# Nanobody interface with a Eubacteriales DNA-packaging protein

The target is a DNA-packaging protein from Eubacteriales.

Target sequence: MTVLTDERRAGLLAYCRIEEPTAEELLTLETLYDAAVGYLEGAGISQPAPGTPRAAQYDLAVNFMVLRDFDLRDAEVTGTIQDNPAFRRLITQLKLTEPREEA

Starting nanobody, numbered sequentially along the chain: QVQLQESGGGLVQAGGSLRLSCAASGNTSRILIMGWYRQAPGKERELVAGINSAGFTVYADSVKGRFTISRDNAKNTVYLQMNSLKPEDTAVYYCAVNLRGLSIRVSDMQYWGQGTQVTVSS

Predicted structure:
């Protein structure tokens, strides 16, 4: 289980423009946050050190995914969600710039 | 309080195109999700396409690849470009929006337009 700090949760609520969240909405946000982090890890994008410019880009990618999936969470019943170009560019940049160390 | 005005409906032959517009007025600064929905006679209103404030979109499987939703936030207007129209697309098309962290499902939309008829003849 990924730990979502109170500060990060407050940031997600603000980004998604959720005022006075219900218990269900809070649980949904935590689930979506964990899914977003897991997706990025599976795509080869590691969580950066806090306070770096890369951490801000990573957090923005997470914010995009959480907002998309929160707003459109019932869409899989009726349709297919498509990513926007800004999100795709951000993911590509994060992949291409992932720090590496030789084994 | 938000008012929505659809335009652009009409009669078109199968294979043709139409572009729907929906202009929002009133307290529009808090609009988060905008969508197009349709209702054919004897059927329930269904999602056609939706777009959130970050520009992510969703399309019903029946219209994917043929319809394109877009929004102009400066004009508080959402558009639906409908290409390769089929008789099955015949319906009243409704614009709808919501103002808080609610979903795109029909029951969560807070404000609705009056609807515009789209009729596709074979």
């Amino acid at each position: 289980m990924t730990v979502l700090t109170d500060e990060r949760r407050a940031g997600l609520l603000a980004y998604c423009r959720i005022e006075e969240p219900t218990a269900e909405e809070l649980l949904t946000l935590e689930t979506l946050y964990d899914a977003a982090v897991g997706y990025l890890e599976g795509a080869g994008i590691s969580q950066p050190a806090p306070g770096t410019p890369r951490a801000a880009q990573y957090d923005l990618a997470v914010n995009f995914m959480v907002l998309r999936d929160f707003d459109l969470r019932d869409a899989e019943v009726t349709g297919t969600i498509q990513d926007n170009p800004a999100f795709r560019r951000l993911i590509t940049q994060l992949k291409l710039t992932e720090p590496r160390e030789e084994a | 309080q938000v008012q929505l005005q659809e335009s652009g409906g009409g009669l078109v032959q199968a294979g043709g195109s139409l572009r729907l517009s929906c202009a929002a007025s009133g307290n529009t600064s808090r609009i988060l999700i905008m969508g197009w929905y349709r209702q054919a006679p004897g059927k329930e209103r269904e999602l056609v396409a939706g777009i959130n404030s970050a520009g992510f979109t969703v399309y019903a499987d029946s219209v994917k690849g043929r319809f394109t939703i877009s929004r102009d936030n400066a004009k508080n207007t959402v558009y639906l470009q409908m290409n390769s129209l089929k008789p099955e697309d015949t319906a009243v098309y409704y614009c709808a929006v919501n103002l808080r962290g609610l979903s795109i499902r029909v029951s969560d939309m807070q404000y609705w337009g009056q609807g515009t008829q789209v009729t596709v003849s074979s």

All structures and binding outcomes here come from computation, and none from experiment.

## CDR1 and CDR2, with a CDR3 neighbour

The first mutant carries I33L in the binder's CDR1. The starting design has no reliably modelled placement on the target, so I33 has no known partners. When I33L is applied, predicted binding should stay about as it is. The mutant cannot be placed either, and the starting design remains the running best.

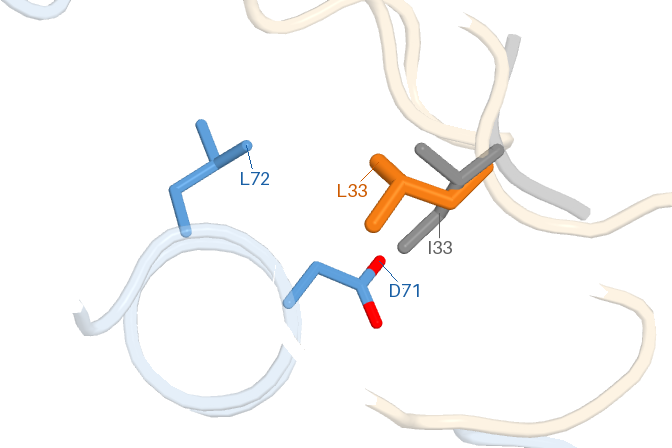
Close-up of I33L near target D71 and L72, with the old side chain in gray, the new one in orange and target residues in blue. These views use one predicted model apiece and draw its polar contacts as dashes; only those that persist from model to model count as bonds in the text.

I33V/G55L shortens the same side chain and adds one in CDR2, where G55 also has no assignable contacts. The pair is expected to render the binder less potent than the running best. The model still finds no convincing complex, so contacts cannot explain the drop, and both changes are discarded.

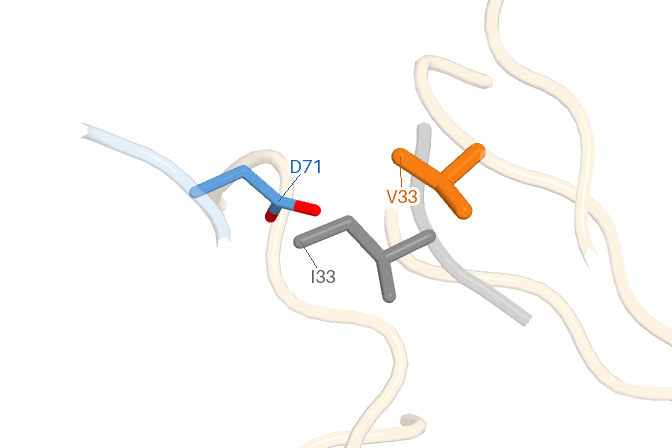
Close-up of I33V with target D71.

F56W/S103G enlarges an aromatic ring in CDR2 and removes a side chain in CDR3, again at positions without known partners. Computationally, this mutant binds far more favorably than the running best and takes its place. A defined complex now appears. W56 lies against target F64, R68, N84 and F87 and hydrogen-bonds to the backbone of F64, while G103 just grazes target D71. Tryptophan offers a broad face and a ring NH that phenylalanine lacks, and glycine may let CDR3 settle closer, but the gain cannot be divided between them.

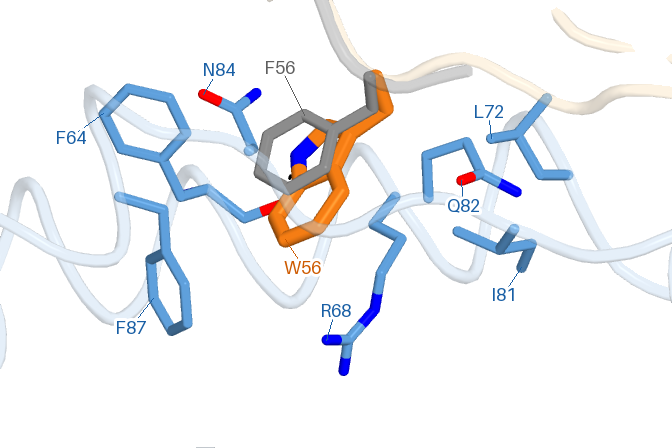
Close-up of F56W among target F64, R68, N84 and F87.

## CDR3 along the target's D71–A75 helix

I104Y replaces a CDR3 isoleucine that rests on target A75. Relative to the running best, it is predicted to bind much worse and is dropped. The complex is no longer modelled with any certainty. A long aromatic side chain may simply be too large to sit against this helix.

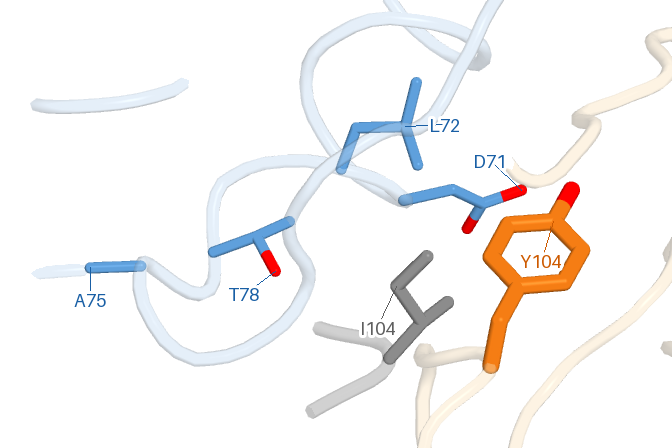
Close-up of I104Y with target D71, L72, A75 and T78.

G103E puts an acid where the binder's glycine skims target D71. With this change, predicted binding should weaken sharply, so G103 stays. The mutant has no dependable placement. Glutamate would bring both bulk and negative charge toward target D71 and D74, and either could be the cause.

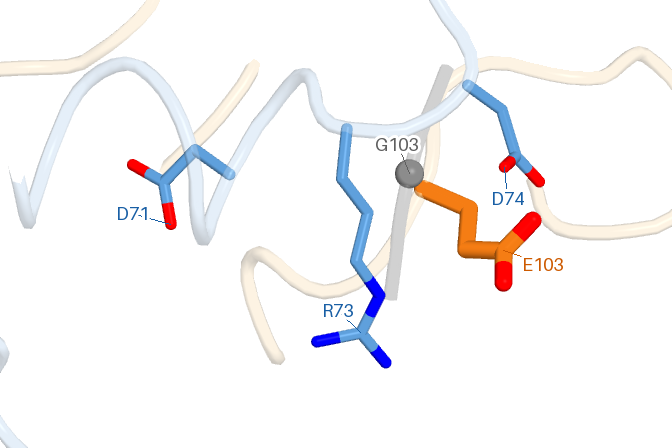
Close-up of G103E with target D71, R73 and D74.

R105K alters the CDR3 arginine that leans on target D74 and forms a salt bridge with it. The change is expected to leave the binder about as potent as the running best, and it is not adopted. Lysine keeps the salt bridge and reaches target T78, while binder I104 loses touch with A75. Either positive side chain seems able to serve D74.

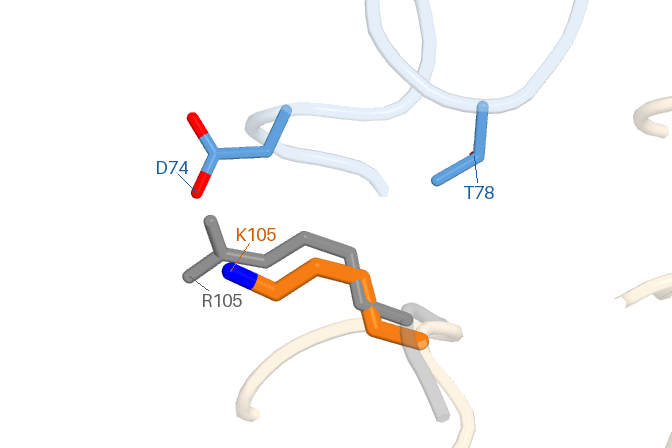
Close-up of R105K with target D74 and T78.

## CDR2 at the aromatic patch and the G79–I81 strand

W56R replaces the tryptophan that contacts target F64, R68, N84 and F87 and bonds to the F64 backbone. Computationally, the mutant binds far less favorably than the running best, and W56 is retained. No trustworthy complex emerges. Arginine can donate hydrogen bonds, but it probably covers this patch poorly and would put a positive charge beside target R68.

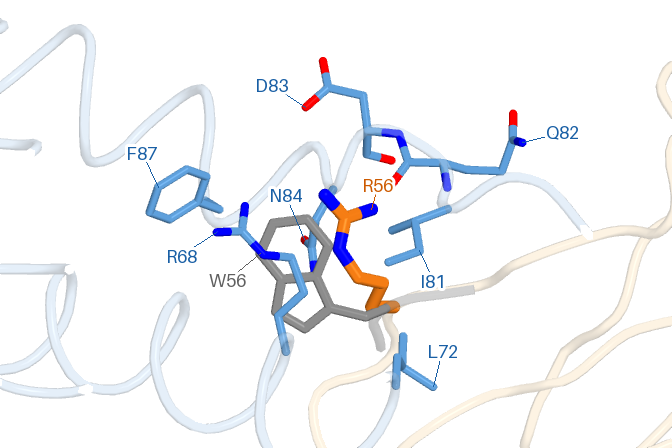
Close-up of W56R, laid onto the earlier design's pose, with target R68, N84 and F87.

V58F enlarges a CDR2 side chain that touches target A75 and the strand residues G79, T80 and I81. Relative to the running best, V58F is predicted to bind better, and it is carried forward. Phenylalanine meets the same residues and likely covers them more fully. In the binder's framework, D61 trades a hydrogen bond to target T80 for a backbone-to-backbone bond with T78, and L47 leaves T78. Binder L102 also comes to rest on target E25 and F70, so some of the gain may reflect a wider shift in fit.

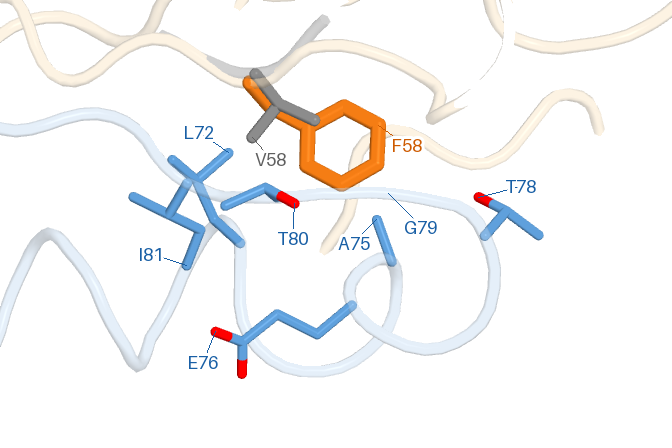
Close-up of V58F with target A75, G79, T80 and I81.

F58Y/R105H adds a hydroxyl to the ring lying on target A75 and G79–I81, and replaces an arginine that now only brushes target D74. When the pair is applied, predicted binding should fall steeply, and neither change is kept. The model cannot settle on a complex. The hydroxyl may be hard to accommodate, and histidine is shorter than arginine and mostly uncharged, but their effects cannot be separated.

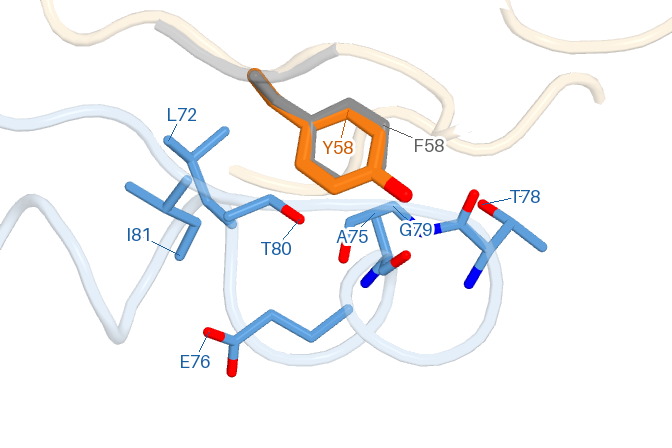
Close-up of F58Y, laid onto the earlier design's pose, with target A75, G79, T80 and I81.

S29M/F58N changes a CDR1 serine at the edge of target R17, along with the phenylalanine on A75 and G79–I81. It is expected to render the binder much less potent than the running best, which stands. M29 finds no lasting partner. N58 hydrogen-bonds to the backbones of target L72 and T80 and touches L72 and I81, and binder W56 also reaches I81. However, binder A54 leaves target L67, and D61 loses its backbone bond to T78. The new polar bonds may not make up for the missing ring, though S29M could share the blame.

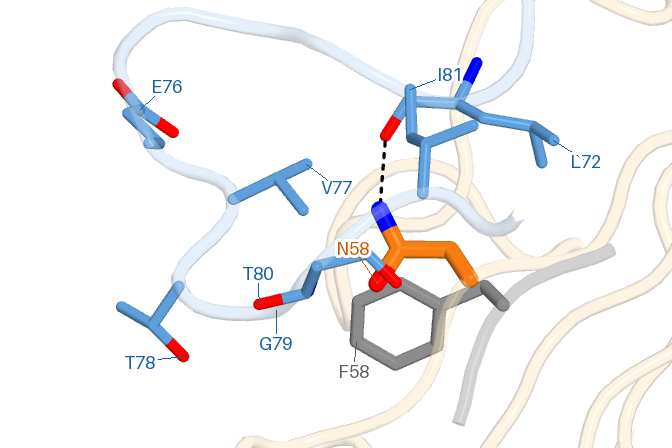
Close-up of F58N with target L72, T80 and I81.

## Around target D71, L72 and R17

I33L is tested again, now in a modelled complex where binder I33 sits against target D71. Computationally, it binds unfavorably compared with the running best and is set aside. Leucine still touches D71, but CDR3 suffers: R100 loses its hydrogen bond to the target E19 backbone, and L102 loses both its contact with F70 and its backbone bond to D71. Binder D108 also comes close to the like-charged target D74. Isoleucine's shape may help support CDR3, a role that could not show while the binder had no defined placement.

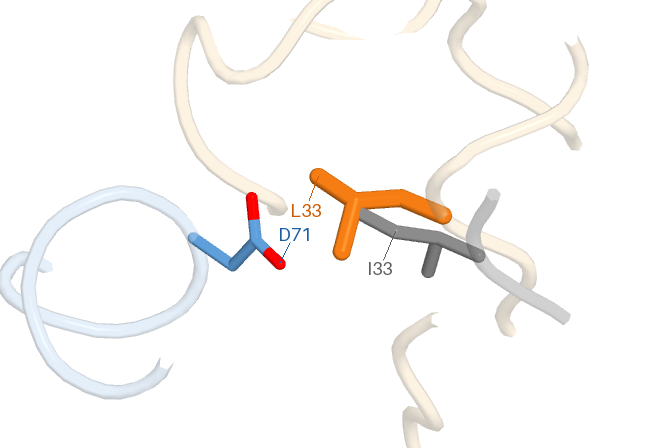
Close-up of I33L with target D71.

F58S, on its own, removes the ring that covers target A75 and G79–I81. Relative to the running best, it is predicted to bind far worse, so F58 stays. Serine touches only target L72 and I81. Binder D61 returns to bonding with T80 instead of the T78 backbone, A54 leaves L67, and R100 loses its bond to E19. A small polar residue apparently leaves this site underfilled, with effects that spread across the interface.

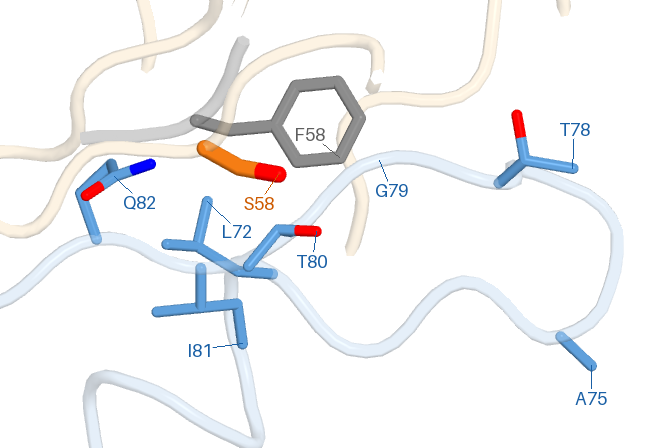
Close-up of F58S with target L72, A75 and G79–I81.

L102I reshapes a CDR3 residue whose side chain lies on target E25 and F70 and whose backbone hydrogen-bonds to D71. When it is applied, predicted binding should weaken, and the running best is unchanged. Isoleucine makes only glancing contact with these residues, and the hydrogen bond is gone. Branching next to the backbone may keep the loop from approaching D71 properly.

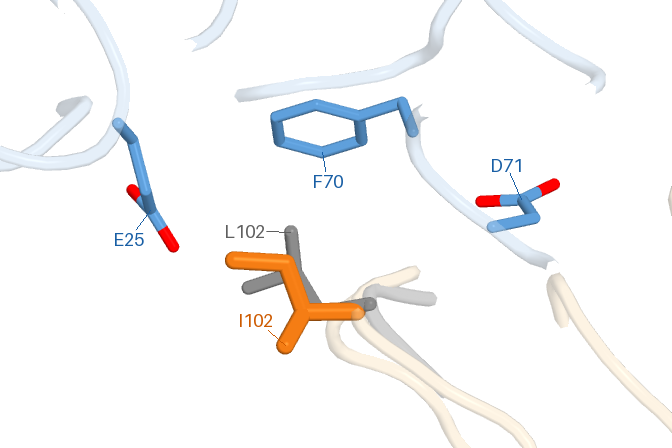
Close-up of L102I with target E25, F70 and D71.

L32F/G55I enlarges a CDR1 leucine resting on target R17 and a CDR2 glycine that grazes N84. The pair is expected to make the binder less potent than the running best and is not kept. F32 spreads over target C16, R17 and L67, while I55 still hardly reaches N84. Binder R30 gains a backbone hydrogen bond to R17, and binder N52 and W56 take over contacts with L67 and I81 from A54 and F58. R100 loses its salt bridge to target E25. That loss may outweigh the added contact, though neither change can be singled out.

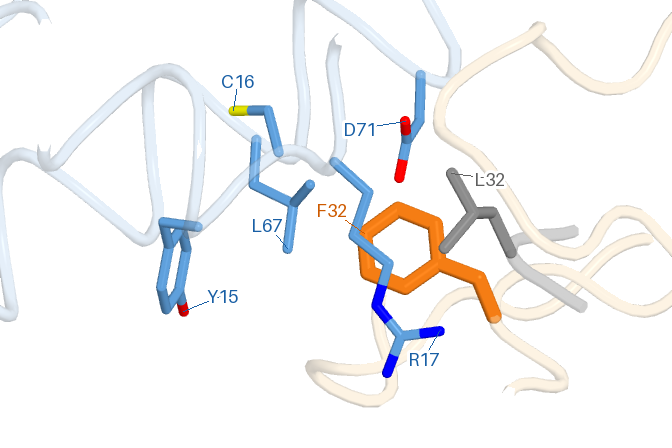
Close-up of L32F with target C16, R17 and L67.

L102G removes the side chain that lies on target E25 and F70, at the position whose backbone bonds to D71. Computationally, this mutant binds favorably compared with the running best and replaces it. The bond to D71 survives, although the side-chain contacts disappear and binder A54 leaves target L67. The contacts alone do not explain the gain. Taken with L102I, it suggests that backbone geometry matters more here than side-chain burial, and that adjacent glycines at 102 and 103 let the loop fit with less strain.

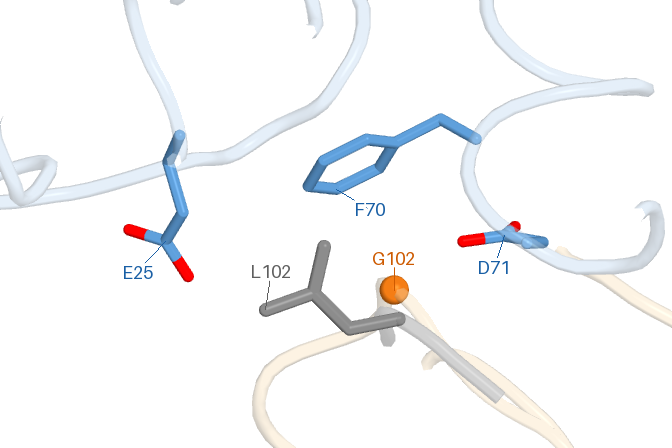
Close-up of L102G with target E25, F70 and D71.

I104T puts a smaller, polar residue in place of the isoleucine, which now rests on target L72. Relative to the running best, it is predicted to bind about the same, and I104 is retained. Threonine lightly touches target D71, L72 and A75, while binder F58 picks up contact with L72. Given the result for tyrosine, this position seems to tolerate a smaller side chain more readily than a larger one.

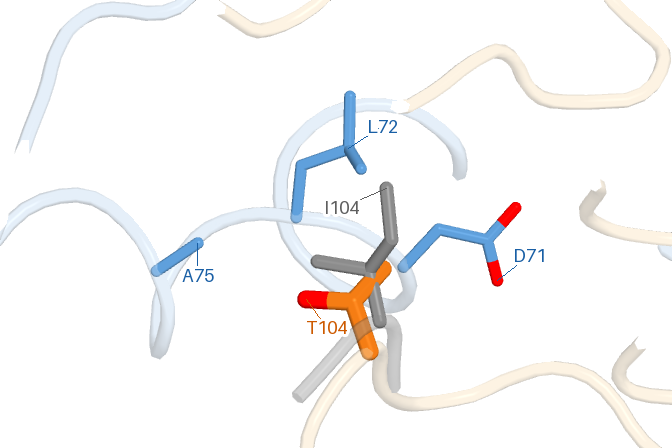
Close-up of I104T with target D71, L72 and A75.

F58I substitutes an aliphatic side chain for the ring, which now contacts target A75, G79 and T80. With this change, predicted binding should remain roughly level, so F58 is kept. Isoleucine touches target L72 and G79–I81. Binder D61 bonds to T80 instead of the T78 backbone, and I104 and R105 gain contacts with target V77 and E76, respectively. The site appears to need nonpolar bulk, which need not be aromatic.

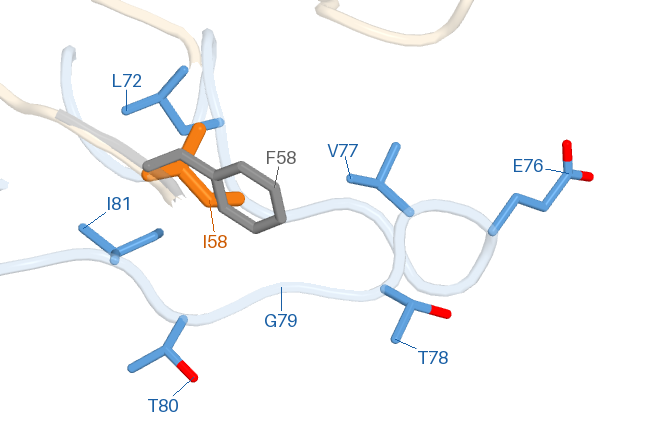
Close-up of F58I with target L72, G79, T80 and I81.

## The whole interface

The best design overall carries F56W/V58F/L102G/S103G. It is predicted to bind far better than the starting nanobody, with a confidently modelled interface.

Final sequence: QVQLQESGGGLVQAGGSLRLSCAASGNTSRILIMGWYRQAPGKERELVAGINSAGWTFYADSVKGRFTISRDNAKNTVYLQMNSLKPEDTAVYYCAVNLRGGGIRVSDMQYWGQGTQVTVSS

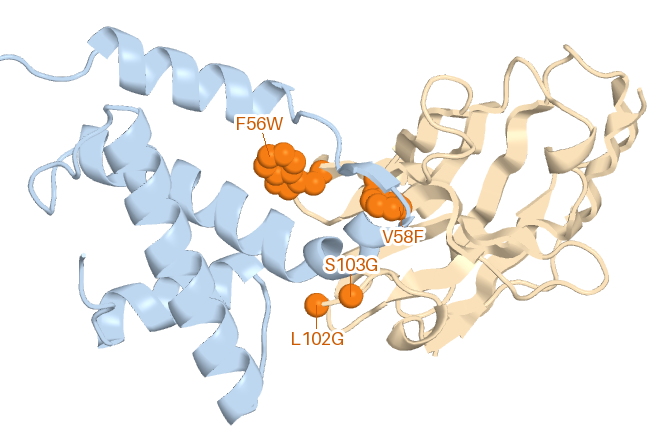
The final complex, with the target in pale blue, the binder in pale orange and the side chains that differ from the start as orange spheres.

In CDR2, the predictions favor tryptophan at 56, covering target F64, R68, D83, N84 and F87 and bonding to the F64 backbone. They also favor a sizeable hydrophobic residue at 58, either phenylalanine or isoleucine, against the G79–I81 strand. Around these, binder T57, Y59 and D61 pair backbone to backbone with target Q82, T80 and T78.

Target D71 is the other focus. Binder I33 rests on it, and both N52 and the backbone of G102 hydrogen-bond to it. The predictions favor isoleucine at 33, glycines at 102 and 103, and a compact residue such as isoleucine or threonine at 104. Positive side chains suit the acids on either side: binder R100 pairs with target E25, and arginine or lysine at 105 pairs with D74.

The predictions disfavor arginine at 56, a small polar residue at 58, leucine at 33, isoleucine at 102, glutamate at 103 and tyrosine at 104. Extra side-chain contact is not always a gain on this target, especially if it displaces the backbone hydrogen bonds and salt bridges that appear to hold the loops in place.